Target, SMI1/KNR4 family protein from Lachnospiraceae (possibly one domain of it): MSIEWKYKIDLVDGAIANVSNKYGVKIPEDLVKLLEKANGATPSKTKFMVKVDEKLLGAILSFNPEEREADSFDTAMMMNFDKNILPFGIDPFGNYICYNVNSGHIVFFDHEENATIDIAENLKDFINMLYE

Starting design, a nanobody (VHH) numbered sequentially from its first residue: EVQLVESGGGLVQAGGFLRLSCELRGSILGRYAMAWFRQAPGKEREFVAGMSLVTLYAEFVKGRFTISRDNAKSTVYLQMSSLKPEDTAIYFCARSRGFRLSSSAEAYYYWGRGTQVTVSS

Computed backbone of the complex, before any changes:
Amino acid sequence: MSIEWKYKIDLVDGAIANVSNKYGVKIPEDLVKLLEKANGATPSKTKFMVKVDEKLLGAILSFNPEEREADSFDTAMMMNFDKNILPFGIDPFGNYICYNVNSGHIVFFDHEENATIDIAENLKDFINMLYE
Amino acid sequence: EVQLVESGGGLVQAGGFLRLSCELRGSILGRYAMAWFRQAPGKEREFVAGMSLVTLYAEFVKGRFTISRDNAKSTVYLQMSSLKPEDTAIYFCARSRGFRLSSSAEAYYYWGRGTQVTVSS
């Protein structure tokens, strides 16, 4: 059961180093591998559960500098997340799916409530929980 | 050079139907939230309907309009029914930056020139 990533925007050379230097963060290796195949992309499986609520993954953020053709990491970081919280996905409502680099957990950031909720223990488990 | 080209507007009697089309050129439709706004003379643009993975309608629509898309044709549609004189306006198609769907015009980066809809009583 493999997920397909549609409309990928290839990472430009140095994109990961650029965001790491710009924001003073380290992008985890498993997230870098996801971005190599899915930067800016939309998944074939979009749904996941947060407790009893069904949520959506609309797209992976683009980590390219000056991105104009997708929602971007640069724009998401304007939310002033803690440095241990890295947004990498967006839903249709402007909420973010984030990587907590301290715990390795994947968390949901609700922009209306300015709150985070645990989704999965790691990135692999998060991707595997997506359904149609 | 992203372009949005609306068509399908015209003059119609109250209670009638129109189907508006918006072709997105220079961009991949399936990547974006798309929306219809309208503007009557002397009024601000107002949100009508939008879609990405979900759909959103303005309250005044009340089930009368349906937004849809055909990614292969790079086209978004607004099927309008039970039209009222109050629906008379220029209708604009808009594209967002990504999948985020919003009823606020400020969230949309690209706009078409609009198509006139006139509903006679």

Nothing here was tested at the bench: the structures and the effects on binding alike are model predictions.

## Step 1: positions 31, 32 and 52

The first baseline was the starting design. Three substitutions were made together: arginine 31 to lysine and tyrosine 32 to asparagine in CDR1, and serine 52 to glutamate in CDR2. The side chain of Arg31 had hydrogen-bonded to the backbone of the target's Tyr7 and lain against target Tyr7 and Ile9. Tyr32 had hydrogen-bonded to both the side chain and the backbone of target Glu69, while Ser52 only grazed target Pro92.

The set was disfavored by the calculation, and the baseline stayed as it was. Lys31 turned to the backbone of target Gly40 and Glu69, leaving Tyr7 and Ile9, and Asn32 made only slight contact with Glu69. Glu52 did gain contact with Pro92. The likely cost was the weakened grip of CDR1, since asparagine is smaller than tyrosine and has no aromatic ring, but the three changes were not separated.

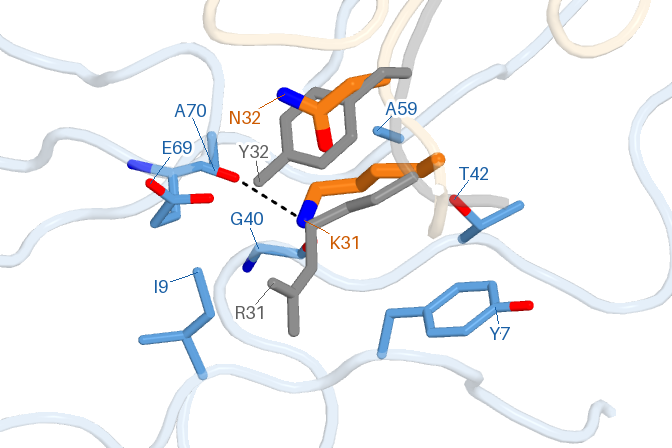
Lysine 31 and asparagine 32 (orange) over the old arginine and tyrosine (gray), with target residues including Tyr7, Gly40 and Glu69 in blue. Here and below, any dashes link polar atoms that lie close in one sampled model; the text goes by what most predictions agree on, which may be fewer bonds.

## Step 2: positions 54, 100 and 110

Next came valine 54 to threonine in CDR2, with arginine 100 to glutamine and tyrosine 110 to leucine in CDR3. Val54 had sat against target Pro92 and Phe93, Arg100 against target Gly94, and Tyr110 had made marginal contact with target Glu69.

The calculation disfavored this combination too, so the baseline was kept. Thr54 held on to Phe93 but not Pro92, Gln100 stayed on Gly94, and Leu110 touched nothing steadily. The salt bridge between the binder's Arg95 and target Glu69 also disappeared. Replacing a hydrophobic side chain with a more polar one beside Pro92 may have contributed, though no single change can be blamed.

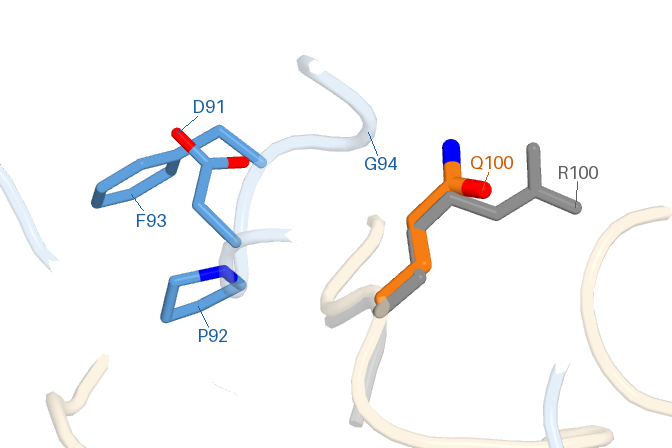
Arginine 100 to glutamine, shown with target Asp91, Pro92, Phe93 and Gly94.

## Step 3: position 52

A single substitution followed in CDR2: serine 52 to proline. In the baseline Ser52 brushed target Pro92 and did little else at the interface.

On its own, this change was disfavored by the calculation and was not carried forward. Pro52 had no steady contact with the target, and the neighboring Leu53 lost its contact with target Leu56. Proline restricts the backbone, so the probable harm was to the loop around it rather than to any contact of Ser52 itself.

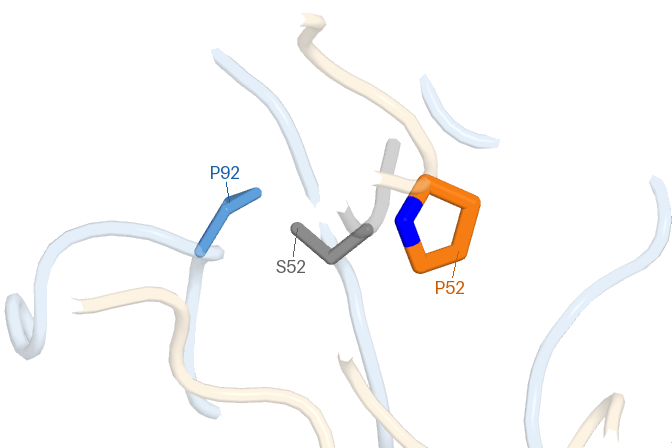
Serine 52 to proline, shown with target Pro92.

## Step 4: positions 54, 97 and 99

This step joined valine 54 to tyrosine in CDR2 with arginine 97 to asparagine and phenylalanine 99 to methionine in CDR3. Val54 rested on target Pro92 and Phe93. Arg97 had only loose contact with target residues around Ala70. Phe99 lay against target Thr42, Gly58 and Ala59, and its backbone hydrogen-bonded to target Asp71.

The result was disfavored, leaving the baseline unchanged. Tyr54 kept both of its neighbors, and Asn97 gained a backbone-to-backbone hydrogen bond with Ala70. Met99 kept its backbone bond to Asp71 but no longer reached Ala59. Loss of the aromatic ring at 99 is a plausible cause, unproven while three changes were mixed.

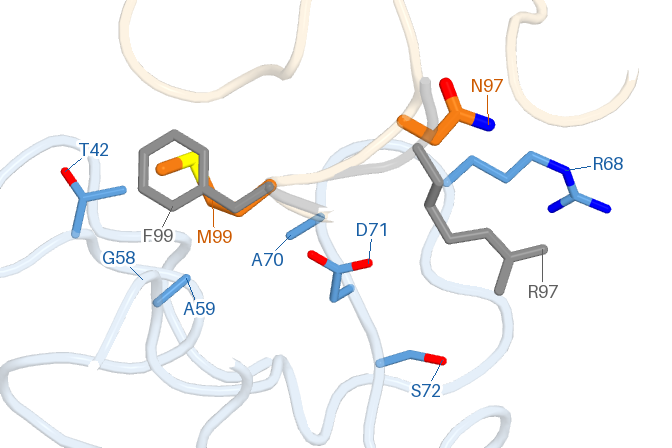
Phenylalanine 99 to methionine and arginine 97 to asparagine, shown with target residues including Thr42, Gly58, Ala59 and Ala70.

## Step 5: position 100

Arginine 100 to lysine, in CDR3, was tried alone. The arginine lay against target Gly94.

The calculation neither favored nor disfavored it, and the baseline kept its arginine. Lys100 touched target Phe93 as well as Gly94. Both side chains are long and positively charged, which probably explains why the exchange made so little difference.

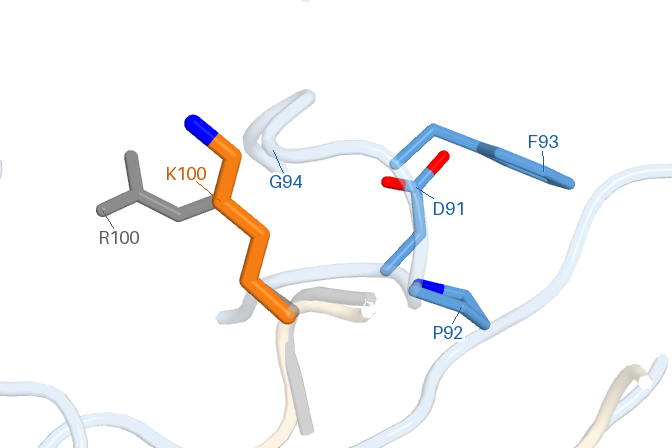
Arginine 100 to lysine, shown with target Asp91, Pro92, Phe93 and Gly94.

## Step 6: positions 52 and 100

The same arginine 100 to lysine substitution was then paired with serine 52 to threonine in CDR2. As before, Arg100 sat on target Gly94 and Ser52 grazed target Pro92.

Together they were favored by the calculation, and the pair became the new baseline. Lys100 again met Phe93 and Gly94, while Thr52 touched Pro92 no more firmly than serine had. The binder's Arg31 gained a hydrogen bond to the backbone of target Glu69 and contact with target Ala70. Because lysine alone had been neutral, threonine or the pairing probably mattered, but the direct contacts of residue 52 do not show how.

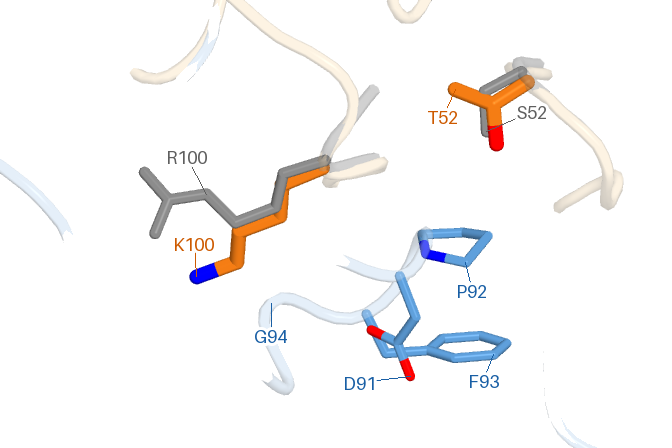
Arginine 100 to lysine and serine 52 to threonine, shown with target Asp91, Pro92, Phe93 and Gly94.

## Step 7: position 30

Glycine 30 to alanine was a lone substitution in CDR1. The glycine had no side chain to offer and made only faint contact with target Tyr7 and Thr42.

It was favored by the calculation and joined the baseline. Ala30 settled against Tyr7, although Arg31 gave up its contact with target Ala70. The added methyl group probably supplied a small hydrophobic contact with the tyrosine.

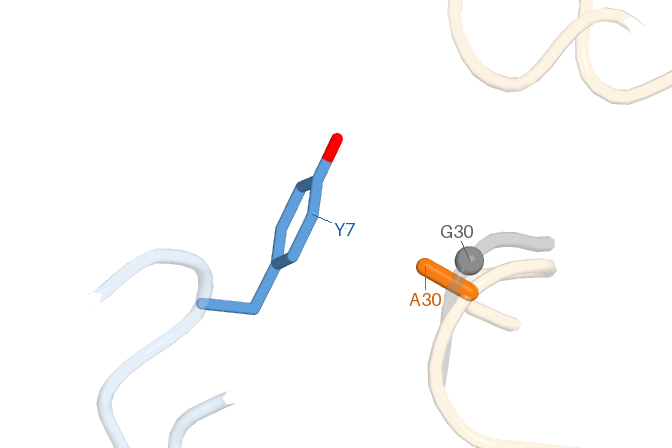
Glycine 30 to alanine, shown with target Tyr7.

## Step 8: position 99

Phenylalanine 99 to isoleucine was also tested by itself. In this baseline the CDR3 phenylalanine lay against target Gly58 and Pro92, with its backbone hydrogen-bonded to target Asp71.

The calculation disfavored the change, and Phe99 was retained. Ile99 kept Gly58 and the backbone bond but lost Pro92. Isoleucine is hydrophobic too, so the inference is that the flat aromatic ring covers this surface better than a branched aliphatic chain.

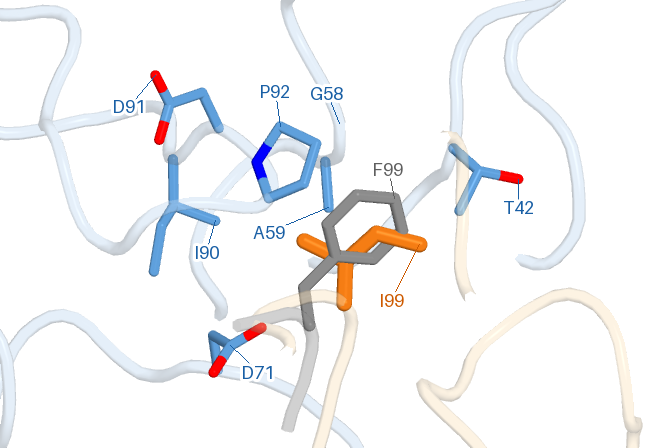
Phenylalanine 99 to isoleucine, shown with target residues including Gly58, Asp71 and Pro92.

## Step 9: positions 28, 32 and 99

Three substitutions came together: isoleucine 28 to tryptophan and tyrosine 32 to methionine in CDR1, and phenylalanine 99 to histidine in CDR3. Ile28 rested on target Tyr7, Tyr32 hydrogen-bonded to the side chain and backbone of target Glu69, and Phe99 covered target Gly58 and Pro92.

The trio was disfavored by the calculation and dropped. Trp28 moved from Tyr7 to Glu69. Met32 lay against Glu69 and Ala70 without the hydrogen bonds, and His99 touched Gly58, Asp91 and Pro92. Arg31 even gained contacts, including one with Tyr7. The contact list therefore does not explain the loss.

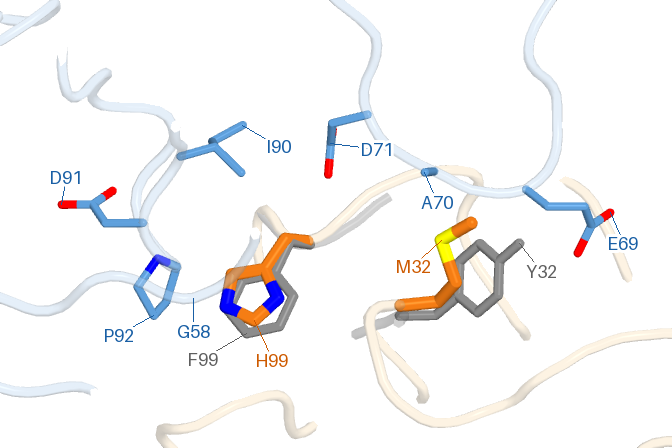
Phenylalanine 99 to histidine and tyrosine 32 to methionine, shown with target residues including Gly58, Glu69, Ala70 and Pro92.

## Step 10: positions 28 and 101

Isoleucine 28 to alanine in CDR1 was combined with leucine 101 to valine in CDR3. Ile28 lay against target Tyr7, and Leu101 shared a backbone-to-backbone hydrogen bond with target Pro92.

This pair was disfavored by the calculation, so neither change was kept. Ala28 still met Tyr7, Val101 preserved the backbone bond, and Arg95 regained its salt bridge with target Glu69. Both new side chains are smaller, and the lost hydrophobic bulk may have outweighed those gains.

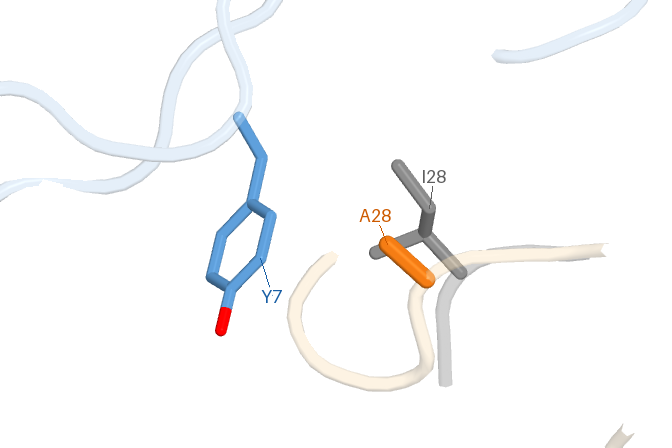
Isoleucine 28 to alanine, shown with target Tyr7.

## Step 11: positions 52, 53 and 98

Threonine 52 to isoleucine and leucine 53 to glutamate, both in CDR2, were joined by glycine 98 to glutamate in CDR3. Thr52 skimmed target Pro92, Leu53 lay against target Thr46 and Leu56, and Gly98 came just within reach of target Asp71.

The calculation strongly disfavored the set, and the baseline stood. The model could not settle on how this variant would sit, so its contacts cannot be read. A likely problem is the new negative charge, placed beside hydrophobic Leu56 at one position and acidic Asp71 at the other.

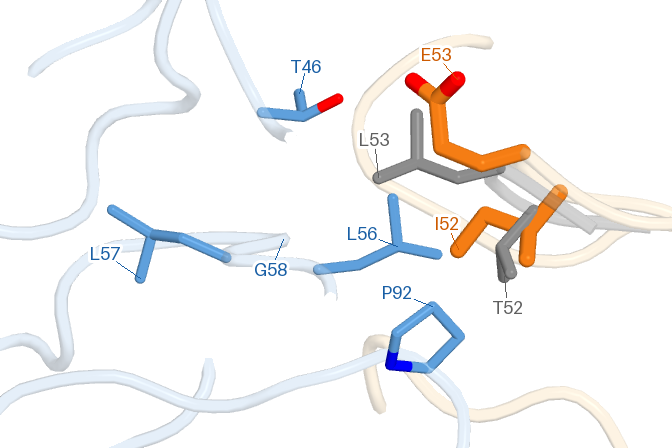
Leucine 53 to glutamate and threonine 52 to isoleucine, shown with target residues including Thr46, Leu56 and Pro92.

## Step 12: positions 32, 102 and 109

Tyrosine 32 to phenylalanine in CDR1 was made alongside serine 102 to glutamate and tyrosine 109 to alanine in CDR3. Tyr32 hydrogen-bonded to the side chain and backbone of target Glu69; Ser102 and Tyr109 had no steady target contact.

All three were carried into a new baseline, the combination being favored by the calculation. Phe32 lay against Glu69 without the hydrogen bonds, and positions 102 and 109 remained clear of the target. The binder's Ser27 now hydrogen-bonded to Glu69, while Arg31 regained contact with Tyr7 and bonded to the backbone of Gly40. These polar contacts may have offset the lost hydroxyl, but the share owed to each substitution is unknown.

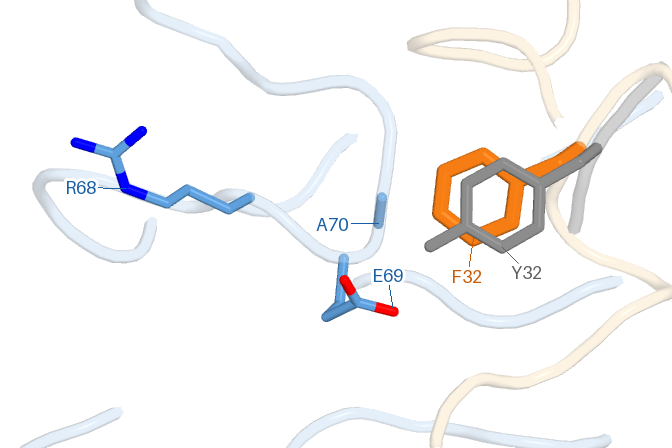
Tyrosine 32 to phenylalanine, shown with target Arg68, Glu69 and Ala70.

## Step 13: positions 30, 99 and 100

Here alanine 30 went back to glycine and lysine 100 to arginine, while phenylalanine 99 was again changed to isoleucine. Ala30 rested on target Tyr7, Lys100 on target Phe93 and Gly94, and Phe99 on target Gly58, Asp91 and Pro92.

The calculation disfavored the combination, and the baseline was unchanged. Gly30 hardly met Tyr7, Ile99 kept only Gly58 and its backbone bond to Asp71, and Arg100 matched the contacts of lysine. The result agrees with the separate tests at 30 and 99, where alanine and phenylalanine were preferred, probably for their hydrophobic contact.

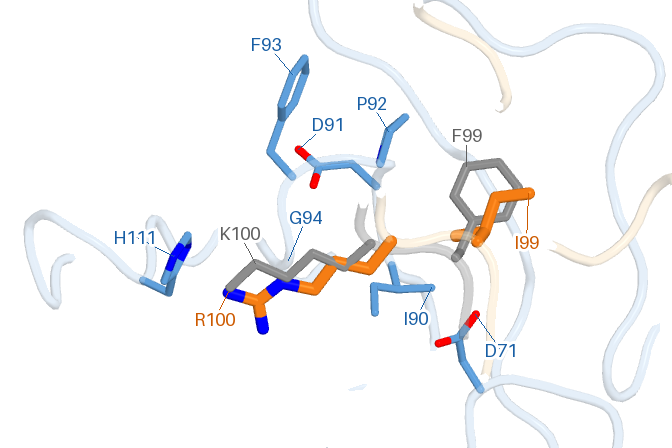
Phenylalanine 99 to isoleucine and lysine 100 to arginine, shown with target residues including Asp91, Pro92, Phe93 and Gly94.

## Step 14: positions 31 and 100

Arginine 31 to serine in CDR1 accompanied lysine 100 to valine in CDR3. Arg31 by now hydrogen-bonded to the backbone of target Tyr7, Gly40 and Glu69 and lay against Tyr7, Ile9 and Ala70. Lys100 sat on target Phe93 and Gly94.

Strongly disfavored by the calculation, the pair was discarded. Ser31 touched only Thr42, and Val100 met Ile90 and Gly94. A new hydrogen bond from Tyr110 to Glu69 did not make up the difference. Serine is too short and uncharged to replace arginine's contacts, a likely major cost, although the change at 100 may have added to it.

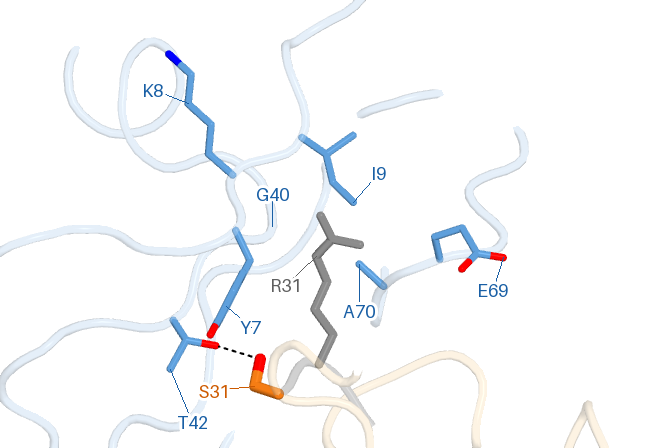
Arginine 31 to serine, shown with target residues including Tyr7, Ile9, Gly40 and Glu69.

## Step 15: positions 30, 31 and 53

Alanine 30 to arginine and arginine 31 to alanine, in CDR1, were combined with leucine 53 to tyrosine in CDR2. Ala30 lay on target Tyr7, Arg31 held its backbone bonds to Tyr7, Gly40 and Glu69, and Leu53 covered target Thr46 and Leu56.

The calculation strongly disfavored this set, and the baseline remained. No dependable placement emerged, so the new contacts are unknown. Moving the arginine one position along evidently did not serve as a substitute, perhaps because alanine at 31 cannot form the side-chain hydrogen bonds.

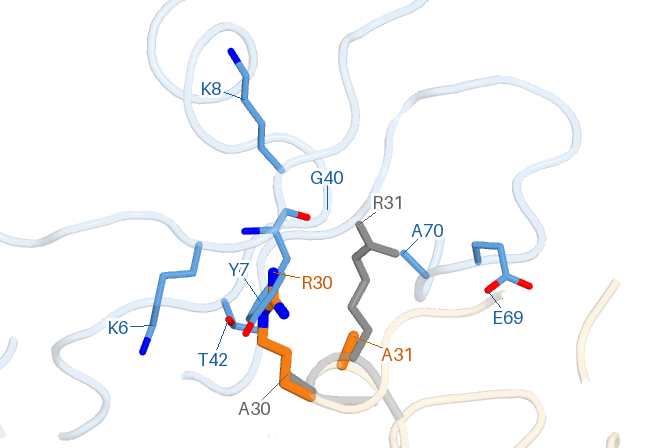
Arginine 31 to alanine and alanine 30 to arginine, laid onto the earlier design's pose, with target residues including Tyr7, Gly40 and Glu69.

## Step 16: positions 32 and 100

Phenylalanine 32 to leucine in CDR1 was paired with lysine 100 to leucine in CDR3. Phe32 lay against target Glu69, and Lys100 against target Phe93 and Gly94.

This pair was strongly disfavored by the calculation and not adopted. Leu32 had little contact with Glu69, and Leu100 kept Phe93 but not Gly94. Arg31 also lost its bond to Gly40 and its contact with Ala70. Removing the aromatic ring at 32 and the positive charge at 100 may both have hurt; the step cannot divide the cost.

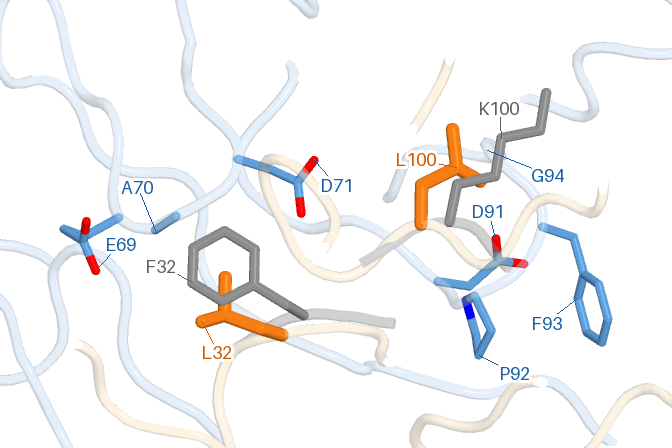
Lysine 100 to leucine and phenylalanine 32 to leucine, shown with target residues including Glu69, Phe93 and Gly94.

## Step 17: positions 31 and 32

Two neighboring CDR1 residues changed: arginine 31 to glutamine and phenylalanine 32 to tryptophan. Arg31 bonded to the backbone of target Tyr7, Gly40 and Glu69, and Phe32 lay against Glu69.

Again the calculation strongly disfavored the result, and the baseline held. Gln31 met only Thr42, Trp32 made weak contact with Glu69 and Ala70, and the hydrogen bond from Ser27 to Glu69 was lost. Glutamine is polar but shorter than arginine and uncharged, which may explain the lost reach.

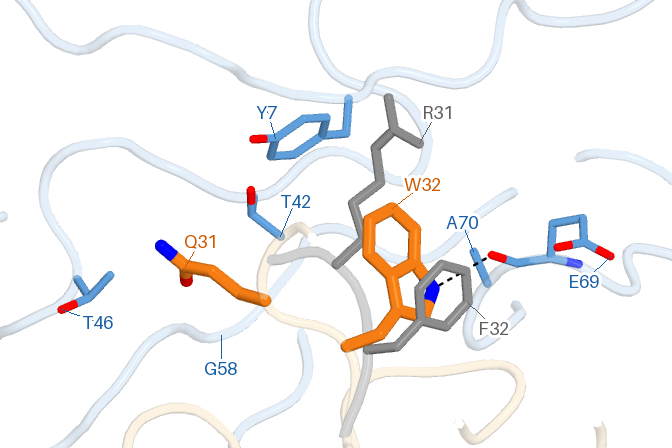
Arginine 31 to glutamine and phenylalanine 32 to tryptophan, with the old binder laid onto the new pose and target residues including Tyr7, Thr42 and Glu69.

## Step 18: positions 54, 99 and 101

The substitutions were valine 54 to lysine in CDR2, with phenylalanine 99 to leucine and leucine 101 to aspartate in CDR3. Val54 lay on target Pro92 and Phe93, Phe99 covered Gly58, Asp91 and Pro92, and Leu101 paired with Pro92 through its backbone.

The set was strongly disfavored by the calculation and left out of the baseline. The model gave no reliable placement from which to read contacts. Charged side chains at two formerly hydrophobic positions near Pro92 are a probable cause, with the lost ring at 99 a possible addition.

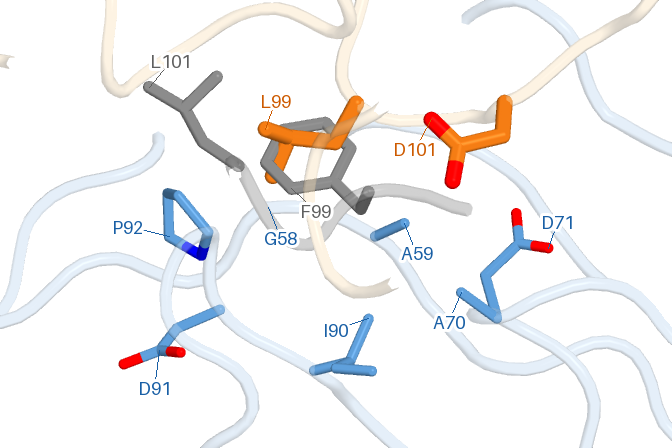
Phenylalanine 99 to leucine and leucine 101 to aspartate, shown with target residues including Gly58, Asp71, Asp91 and Pro92.

## The final design

The best design was the baseline set at step 12. It differs from the start by alanine 30, phenylalanine 32, threonine 52, lysine 100, glutamate 102 and alanine 109, and the calculation strongly favored it over the start.

Final design: EVQLVESGGGLVQAGGFLRLSCELRGSILARFAMAWFRQAPGKEREFVAGMTLVTLYAEFVKGRFTISRDNAKSTVYLQMSSLKPEDTAIYFCARSRGFKLESSAEAYAYWGRGTQVTVSS

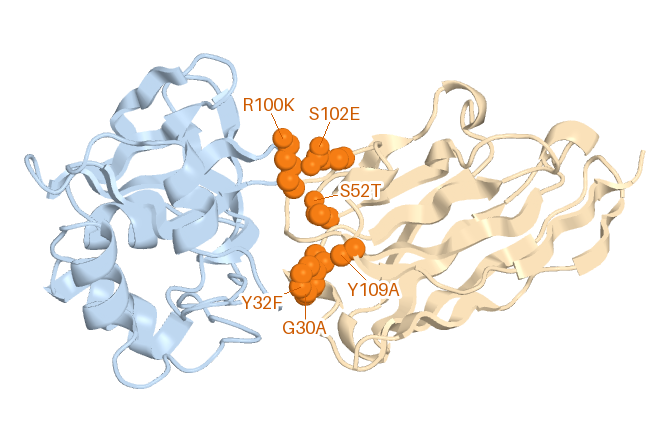
The whole final complex, with the target pale blue, the binder pale orange and the side chains that differ from the start as orange spheres.

## What this target wants from a binder

The predictions favor arginine at 31, whose long, charged side chain reaches the backbone of target Tyr7, Gly40 and Glu69. Lysine, serine, alanine and glutamine all appeared in disfavored sets, though never alone. Beside it, small hydrophobic alanine at 30 was favored over glycine by itself, and isoleucine at 28 also meets Tyr7. At 32, tyrosine and phenylalanine both served against Glu69, while asparagine, methionine, leucine and tryptophan occurred only in disfavored combinations.

Phenylalanine at 99 has the clearest support in CDR3: isoleucine failed alone, and every other replacement came in a disfavored set. Position 100 appears to want a long positive side chain, lysine or arginine. Arg95, never varied, can form a salt bridge with Glu69, and Leu101 contributes a backbone bond to Pro92.

In CDR2, the predictions favor keeping hydrophobic leucine at 53 and valine at 54, against target Thr46 and Leu56 and target Pro92 and Phe93 respectively. Position 52 accepts serine or threonine, but proline was disfavored alone. The changes to avoid are acidic side chains near Leu56 or Asp71, charge against the Pro92 surface, and shortening of Arg31, with the caution that most of these were tested only in company.